Interviewer: A leucine on a target loop sits between the two helices of this minibinder. The target is the ComN-like post-transcriptional regulator from Bacillales.

Target sequence: MIVLSYVKQPTQIDIIDKLKHVLSGSLSREEFSIWAYRWVENFDNRNQLSSIENEVHSNLIFLLAIDLEIEPTVYFHGDEEIAEWIGEVKKGKPLS

Starting binder: SKEERIAELKSEVDSKYKYHAGLKVQLDESTSGEEEEDLREDIAYMDSVIEALFREIAALEEQ

Folding the sequences together gives this model.
């Protein structure tokens, strides 16, 4: 059962926390990407977003690629890059 | 300009990865082995397309 109507929408803090879980290994990159996609889809279907929601939406779109593989078991984006992304989101800078 | 081209490529990466992520959701929800095989092939193709876009961006950033 997939019910998004009762799930709190992500904040920048939620993105940071989930990225930390990816670095620790408690959340896979694939799981992160699916979570991000479902919220991107939710935001895409709204009539309008607040300024903060637009920032979250843009960051989630960028982060969809967290699980891109160049070869089986070899990710395009490394853990150091994920750590850099955490820093950028903390600073309020858009991921690009 | 180089900066404009990079921005275009990054936008294309975002669009392609949105499509790619949609395929992964379809795969997760699929109950047909035939459909799963087709989706895995489509996902692998999109991986190669997106990787090529990232490589083009990297090449432009090195200029």
């Amino acid at each position: 059962m997939i019910v998004l109507s009762y799930v709190k929408q992500p904040t920048q803090i939620d993105i940071i926390d989930k990225l930390k879980h990816v670095l620790s290994g408690s959340l896979s990159r694939e799981e992160f990407s699916i979570w991000a996609y479902r919220w991107v889809e939710n935001f895409d279907n709204r009539n309008q977003l607040s300024s903060i929601e637009n920032e979250v939406h843009s960051n989630l779109i960028f982060l969809l690629a967290i699980d891109l593989e160049i070869e089986p078991t070899v990710y395009f984006h490394g853990d150091e890059e994920i750590a850099e992304w955490i820093g950028e989101v903390k600073k309020g800078k858009p991921l690009s | 300009s180089k900066e404009e081209r990079i921005a275009e490529l990054k936008s294309e990466v975002d669009s392609k990865y949105k499509y790619h992520a949609g395929l992964k959701v379809q795969l997760d929800e699929s109950t047909s082995g035939e459909e799963e095989e087709d989706l895995r092939e489509d996902i692998a193709y999109m991986d190669s397309v997106i990787e090529a876009l990232f490589r083009e961006i990297a090449a432009l950033e090195e200029q």

Designer: Every structure and outcome here is a computed prediction, with nothing measured. Each mutant is compared with the baseline, the best binder so far.

Interviewer: Rate glutamate in place of the binder's Phe54: helps, hurts, or neutral?

Designer: It is predicted to hurt. Phe54, on helix 2, rests against the target's Leu68, Phe76 and His77. Glutamate yields no reliable pose, probably because a charge suits this largely nonpolar patch poorly.

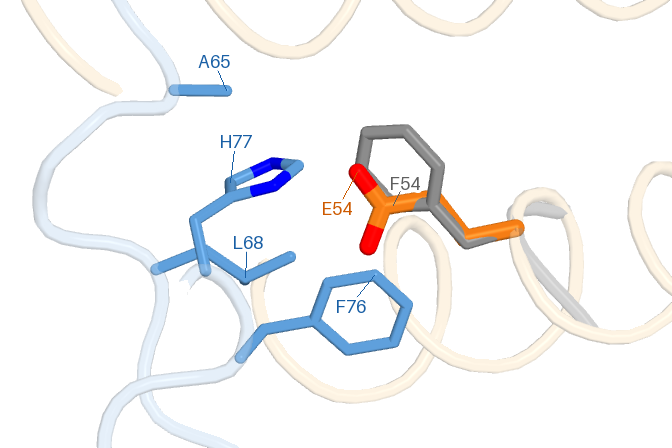
Glutamate (orange) in place of Phe54 (gray), overlaid on the earlier pose, with target Ala65, Leu68, Phe76 and His77 (blue). The close-ups each come from a single predicted structure, whose polar contacts are dashed; the text counts only contacts that most of the models share.

Interviewer: Does methionine in place of Phe54 hold the target more firmly?

Designer: No, less firmly in the prediction, and its placement is uncertain. Methionine is nonpolar but flexible, suggesting that greasiness cannot substitute for a flat ring.

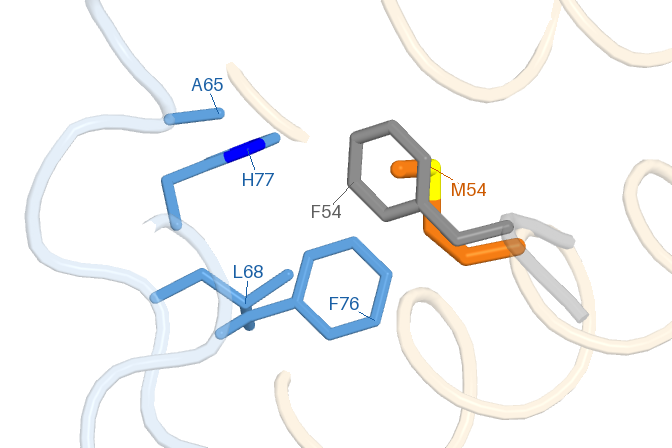
Methionine in place of Phe54, with target Leu68, Phe76 and His77.

Interviewer: Is histidine in place of Lys24 an improvement?

Designer: No, a predicted step backward. Lys24, on helix 1, forms a salt bridge with target Asp67. Shorter and mostly uncharged, histidine probably cannot keep it, and no dependable pose emerges.

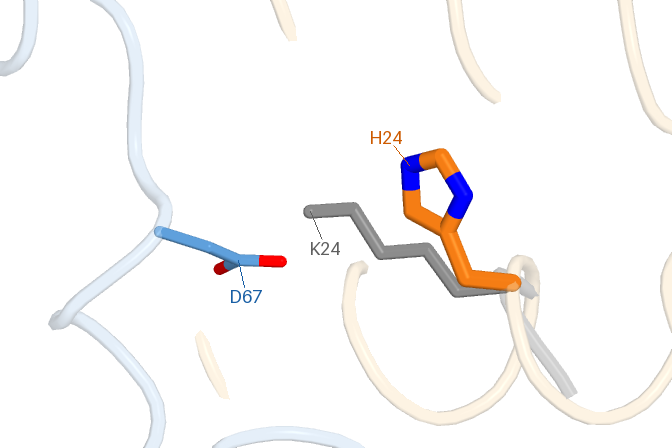
Histidine in place of Lys24, with target Asp67.

Interviewer: Predict the consequence of valine in place of Phe54.

Designer: Weaker engagement is expected. The binder finds no convincing position, perhaps because valine is too short to span the target's Leu68, Phe76 and His77.

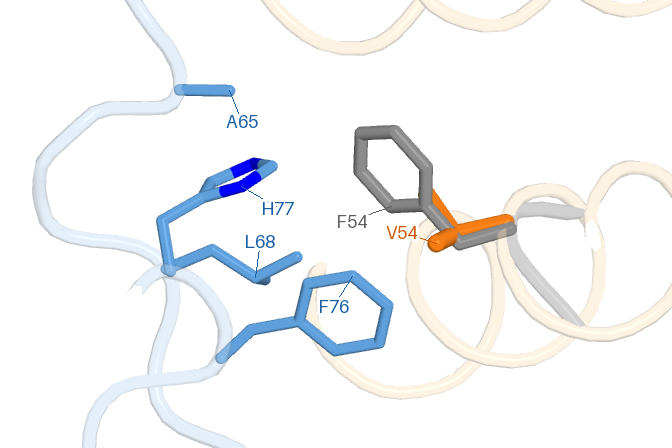
Valine in place of Phe54, overlaid on the earlier pose, with target Leu68, Phe76 and His77.

Interviewer: Is tyrosine in place of Phe54 harmful or helpful?

Designer: Roughly neutral, as modelled. Tyrosine keeps the ring's contacts and adds a hydrogen bond to target His77, while binder Asp47 leaves target Leu68. The aromatic ring seems to be what matters. Phe54 stays.

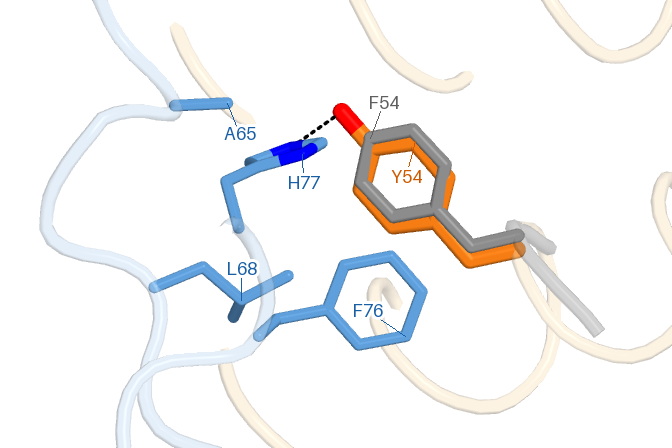
Tyrosine in place of Phe54, with target Leu68, Phe76 and His77.

Interviewer: How do you rate leucine in place of Val25?

Designer: It hurts predicted binding. Val25, on helix 1, lies against target Tyr37. Leucine may be too long there, though without a trustworthy pose that is a guess.

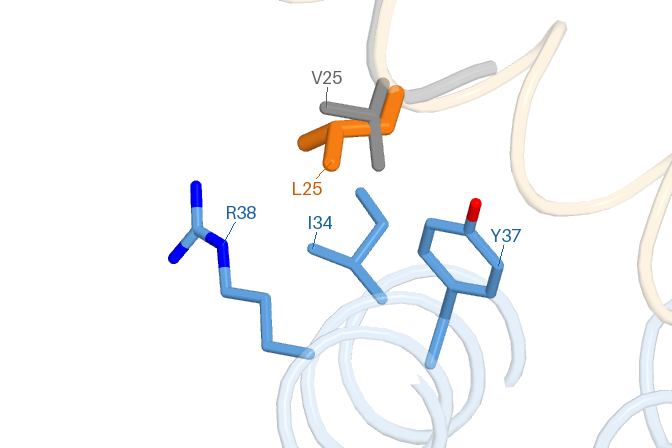
Leucine in place of Val25, with target Ile34, Tyr37 and Arg38.

Interviewer: Does isoleucine in place of Glu51 give a firmer hold?

Designer: Yes, a firmer predicted hold, and this becomes the baseline. Glutamate on helix 2 lies against the target's nonpolar Ile70 and Phe76. Isoleucine keeps both and reaches Leu68, plausibly a better match, although binder Asp47 now sits near the like-charged target Glu69.

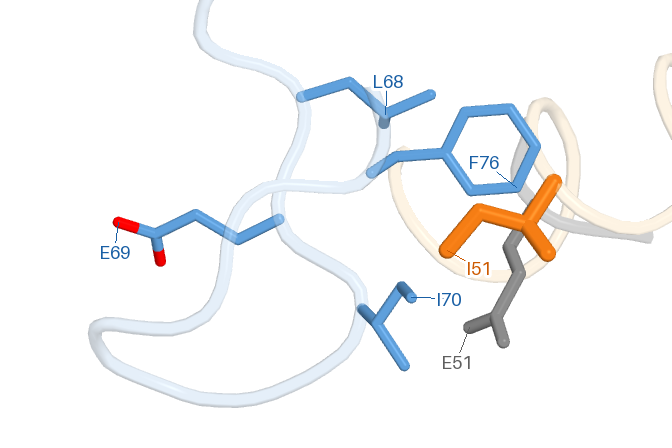
Isoleucine in place of Glu51, with target Leu68, Ile70 and Phe76.

Interviewer: Does isoleucine in place of Ala21 improve on that?

Designer: No, it is a large predicted step backward. Alanine on helix 1 sits against target Tyr37. Isoleucine also touches Ser33, but binder Lys18 loses target Val40 and Ile61, and binder Tyr17 loses its hydrogen bond to the target backbone. The bulk probably wedges the helix away.

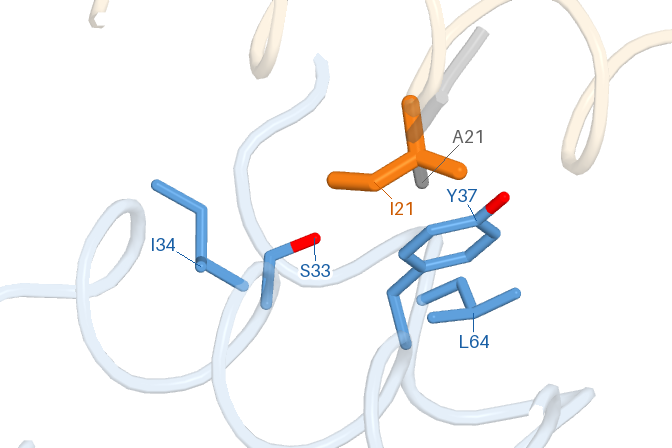
Isoleucine in place of Ala21, with target Ser33, Tyr37 and Leu64.

Interviewer: What do you expect from leucine in place of Ala21?

Designer: Weaker computed engagement. Leucine touches the target's Tyr37 and Leu64, but binder Lys18 again loses target Ile61. Space here appears tight.

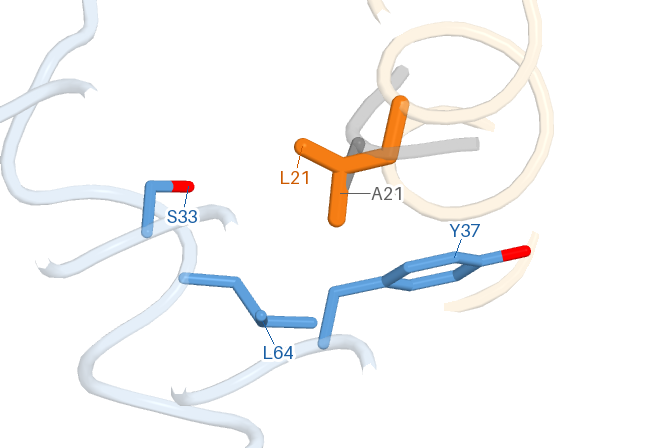
Leucine in place of Ala21, with target Ser33, Tyr37 and Leu64.

Interviewer: Is threonine in place of Lys10 harmful or helpful?

Designer: Harmful, by prediction. Lysine on helix 1 only grazes target Ser96, and threonine makes no lasting contact. Binder Tyr17 also shifts from target Asp67 and Leu68 toward Phe62. With contacts both gained and lost, the cause is unclear.

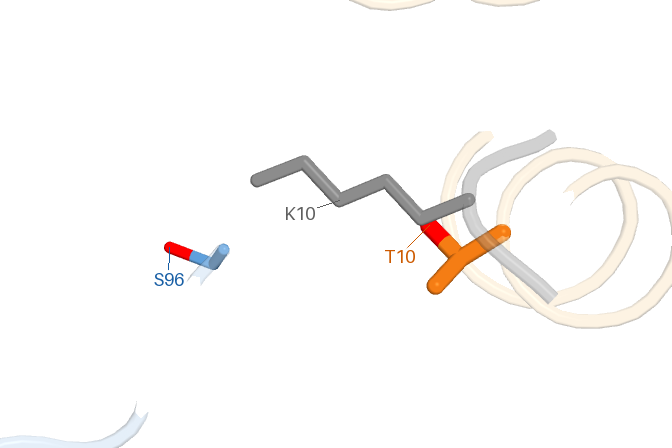
Threonine in place of Lys10, with target Ser96.

Interviewer: Rate glycine in place of Ala21.

Designer: Neutral in the prediction. Glycine just brushes target Tyr37, and binder Tyr17 trades target Asp67 and Leu68 for Ile61 and Phe62. This position seems to tolerate shrinking better than growing. Alanine stays.

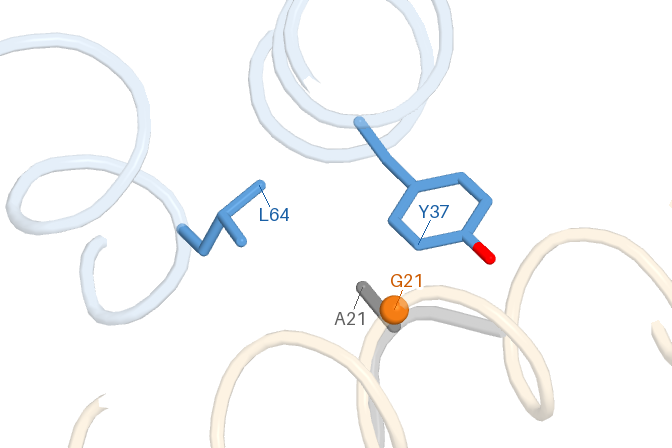
Glycine in place of Ala21, with target Tyr37 and Leu64.

Interviewer: Does asparagine in place of Asp47 bind the target more firmly?

Designer: No, about as firmly, as computed. This helix 2 replacement keeps target Leu68, removes the like charge beside Glu69 and hydrogen-bonds to that residue's backbone. The repulsion apparently costs little, and aspartate remains.

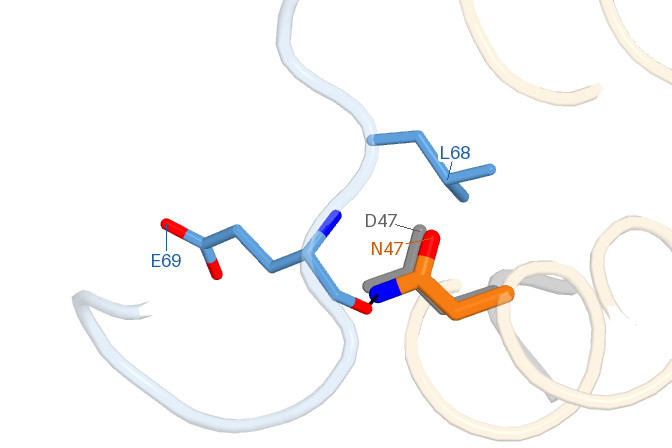
Asparagine in place of Asp47, with target Leu68 and Glu69.

Interviewer: Is arginine in place of Val13 an improvement?

Designer: Yes, a large predicted improvement, and it joins the baseline. Valine on helix 1 has no consistent partner, whereas arginine lies against target Phe62, probably thanks to its reach. Binder His20 gains target Leu68, while binder Tyr17 gives up its hydrogen bonds and moves toward target Ile61 and Phe62.

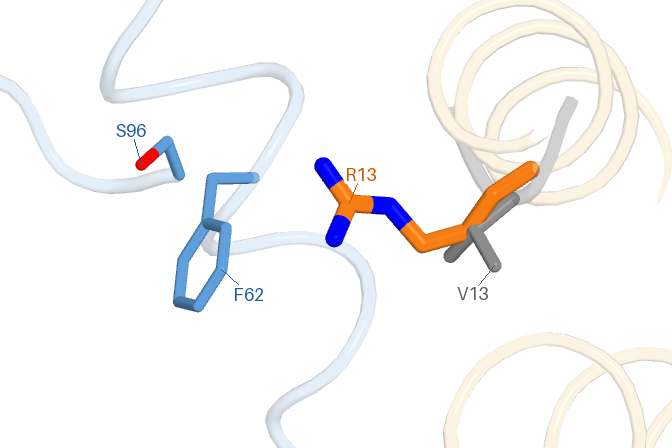
Arginine in place of Val13, with target Phe62 and Ser96.

Interviewer: Predict the consequence of arginine in place of Ile50.

Designer: Weaker engagement is expected. Both side chains touch target Leu68 from helix 2, but arginine brings a charge to that nonpolar residue, which may be the cost. Among other shifts, binder His20 loses Leu68 and binder Ile51 regains it.

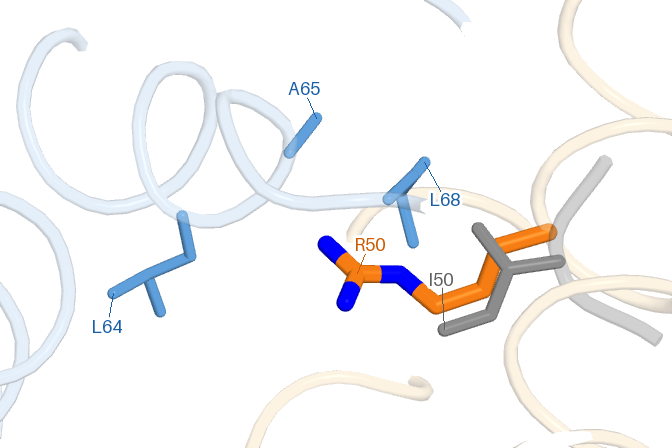
Arginine in place of Ile50, with target Leu64, Ala65 and Leu68.

Interviewer: Is leucine in place of Tyr17 harmful or helpful?

Designer: Helpful, as modelled, and it is carried forward. Tyrosine on helix 1 by now touches the target's Ile61, Phe62, Leu64 and Ala65 without hydrogen bonds. Leucine nestles among Leu64, Ala65 and Leu68, plausibly a neater nonpolar fit. Binder Lys10 gains a hydrogen bond to target Ser96, though binder Glu29 loses its salt bridge to target Arg38.

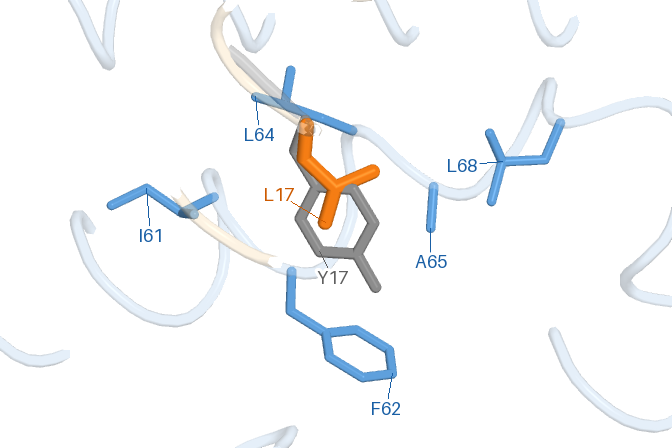
Leucine in place of Tyr17, with target Ile61, Phe62, Leu64, Ala65 and Leu68.

Interviewer: Does leucine in place of Asp47 help or hurt?

Designer: It is predicted to be neutral, so aspartate stays. Leucine keeps target Leu68 and sheds both the repulsion and the backbone hydrogen bond at Glu69. The binder's His20, Ile50 and Ile51 lose Leu68, perhaps offsetting any gain.

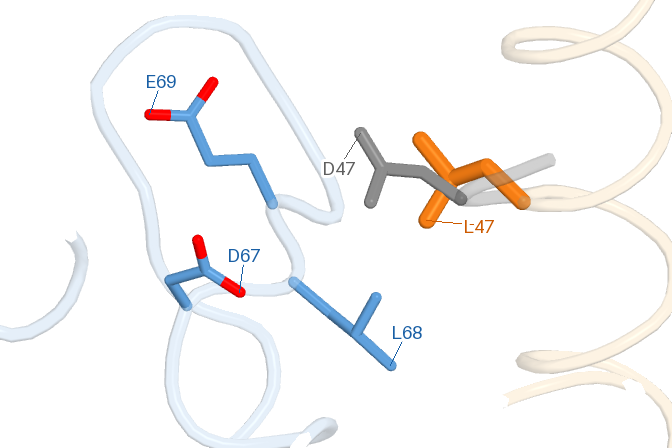
Leucine in place of Asp47, with target Asp67, Leu68 and Glu69.

Interviewer: Does lysine in place of Arg13 tighten the hold?

Designer: No, the modelled hold is similar. Lysine only skims target Phe62, and binder Lys10 loses target Ser96. A long, positive side chain may matter more than close packing here. Arginine stays.

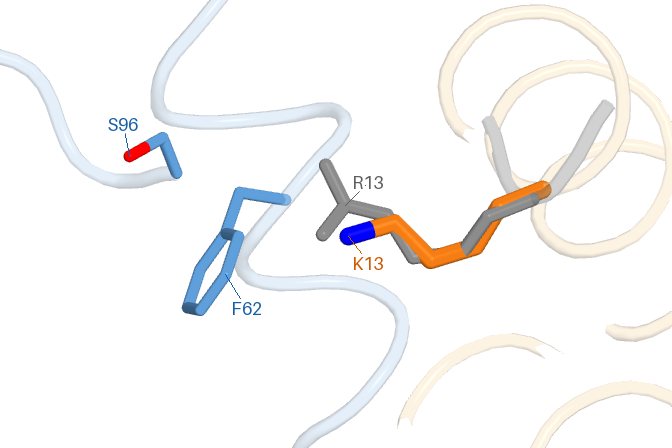
Lysine in place of Arg13, with target Phe62 and Ser96.

Interviewer: Is serine in place of Ala7 an improvement?

Designer: No, it is predicted to be on par, and is not kept. Neither residue makes steady contact with the target from this spot early in helix 1.

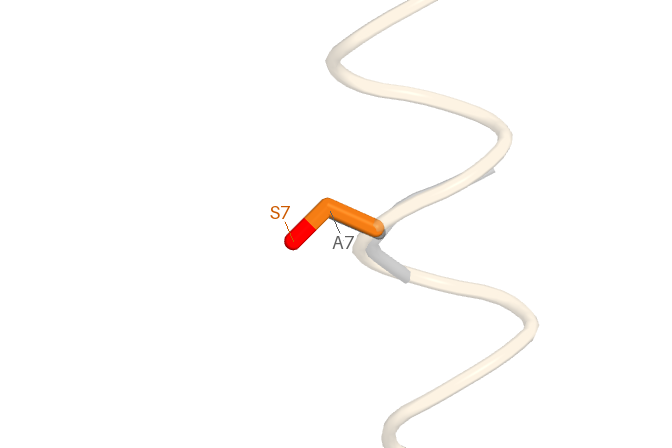
Serine in place of Ala7, with no target residue near enough to draw.

Interviewer: What follows from arginine in place of Asp14?

Designer: Little change in predicted engagement, so aspartate remains. Both touch target Ile61 from helix 1. Arginine adds a hydrogen bond to target Ser58 while binder Lys10 loses its bond to target Ser96, possibly an even trade.

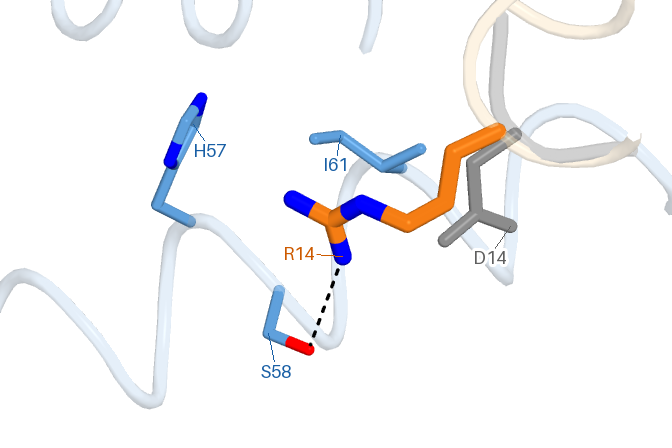
Arginine in place of Asp14, with target His57, Ser58 and Ile61.

Interviewer: Which design ranks best overall?

Designer: The one with isoleucine in place of Glu51, arginine in place of Val13 and leucine in place of Tyr17. Its predicted binding is far better than the starting binder's, and its interface is modelled with confidence.

Final binder: SKEERIAELKSERDSKLKYHAGLKVQLDESTSGEEEEDLREDIAYMDSVIIALFREIAALEEQ

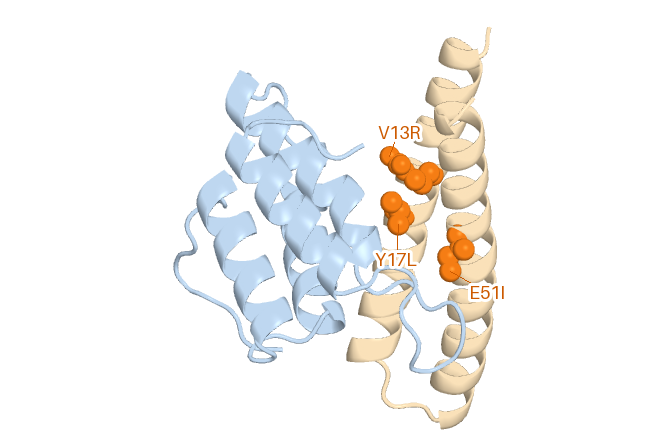
The final complex, with the target pale blue, the binder pale orange and the changed side chains as orange spheres.

Interviewer: What does this target want from a binder?

Designer: The predictions favor surrounding the target's Leu68 with nonpolar binder side chains: leucine at 17, isoleucines at 50 and 51, and an aromatic ring at 54 that also meets target Phe76 and His77. They favor arginine or lysine at 13, near target Phe62, and keeping lysine at 10 and 24, the latter paired with target Asp67. Binder Lys18 pairs with target Asp44, though no mutant tests it.

Facing target Tyr37, they favor alanine or glycine at 21 and valine over leucine at 25. Binder positions 7, 14 and 47 tolerate the replacements tried. The predictions argue against losing the ring at 54, putting arginine at 50 or glutamate at 51, and adding bulk at 21.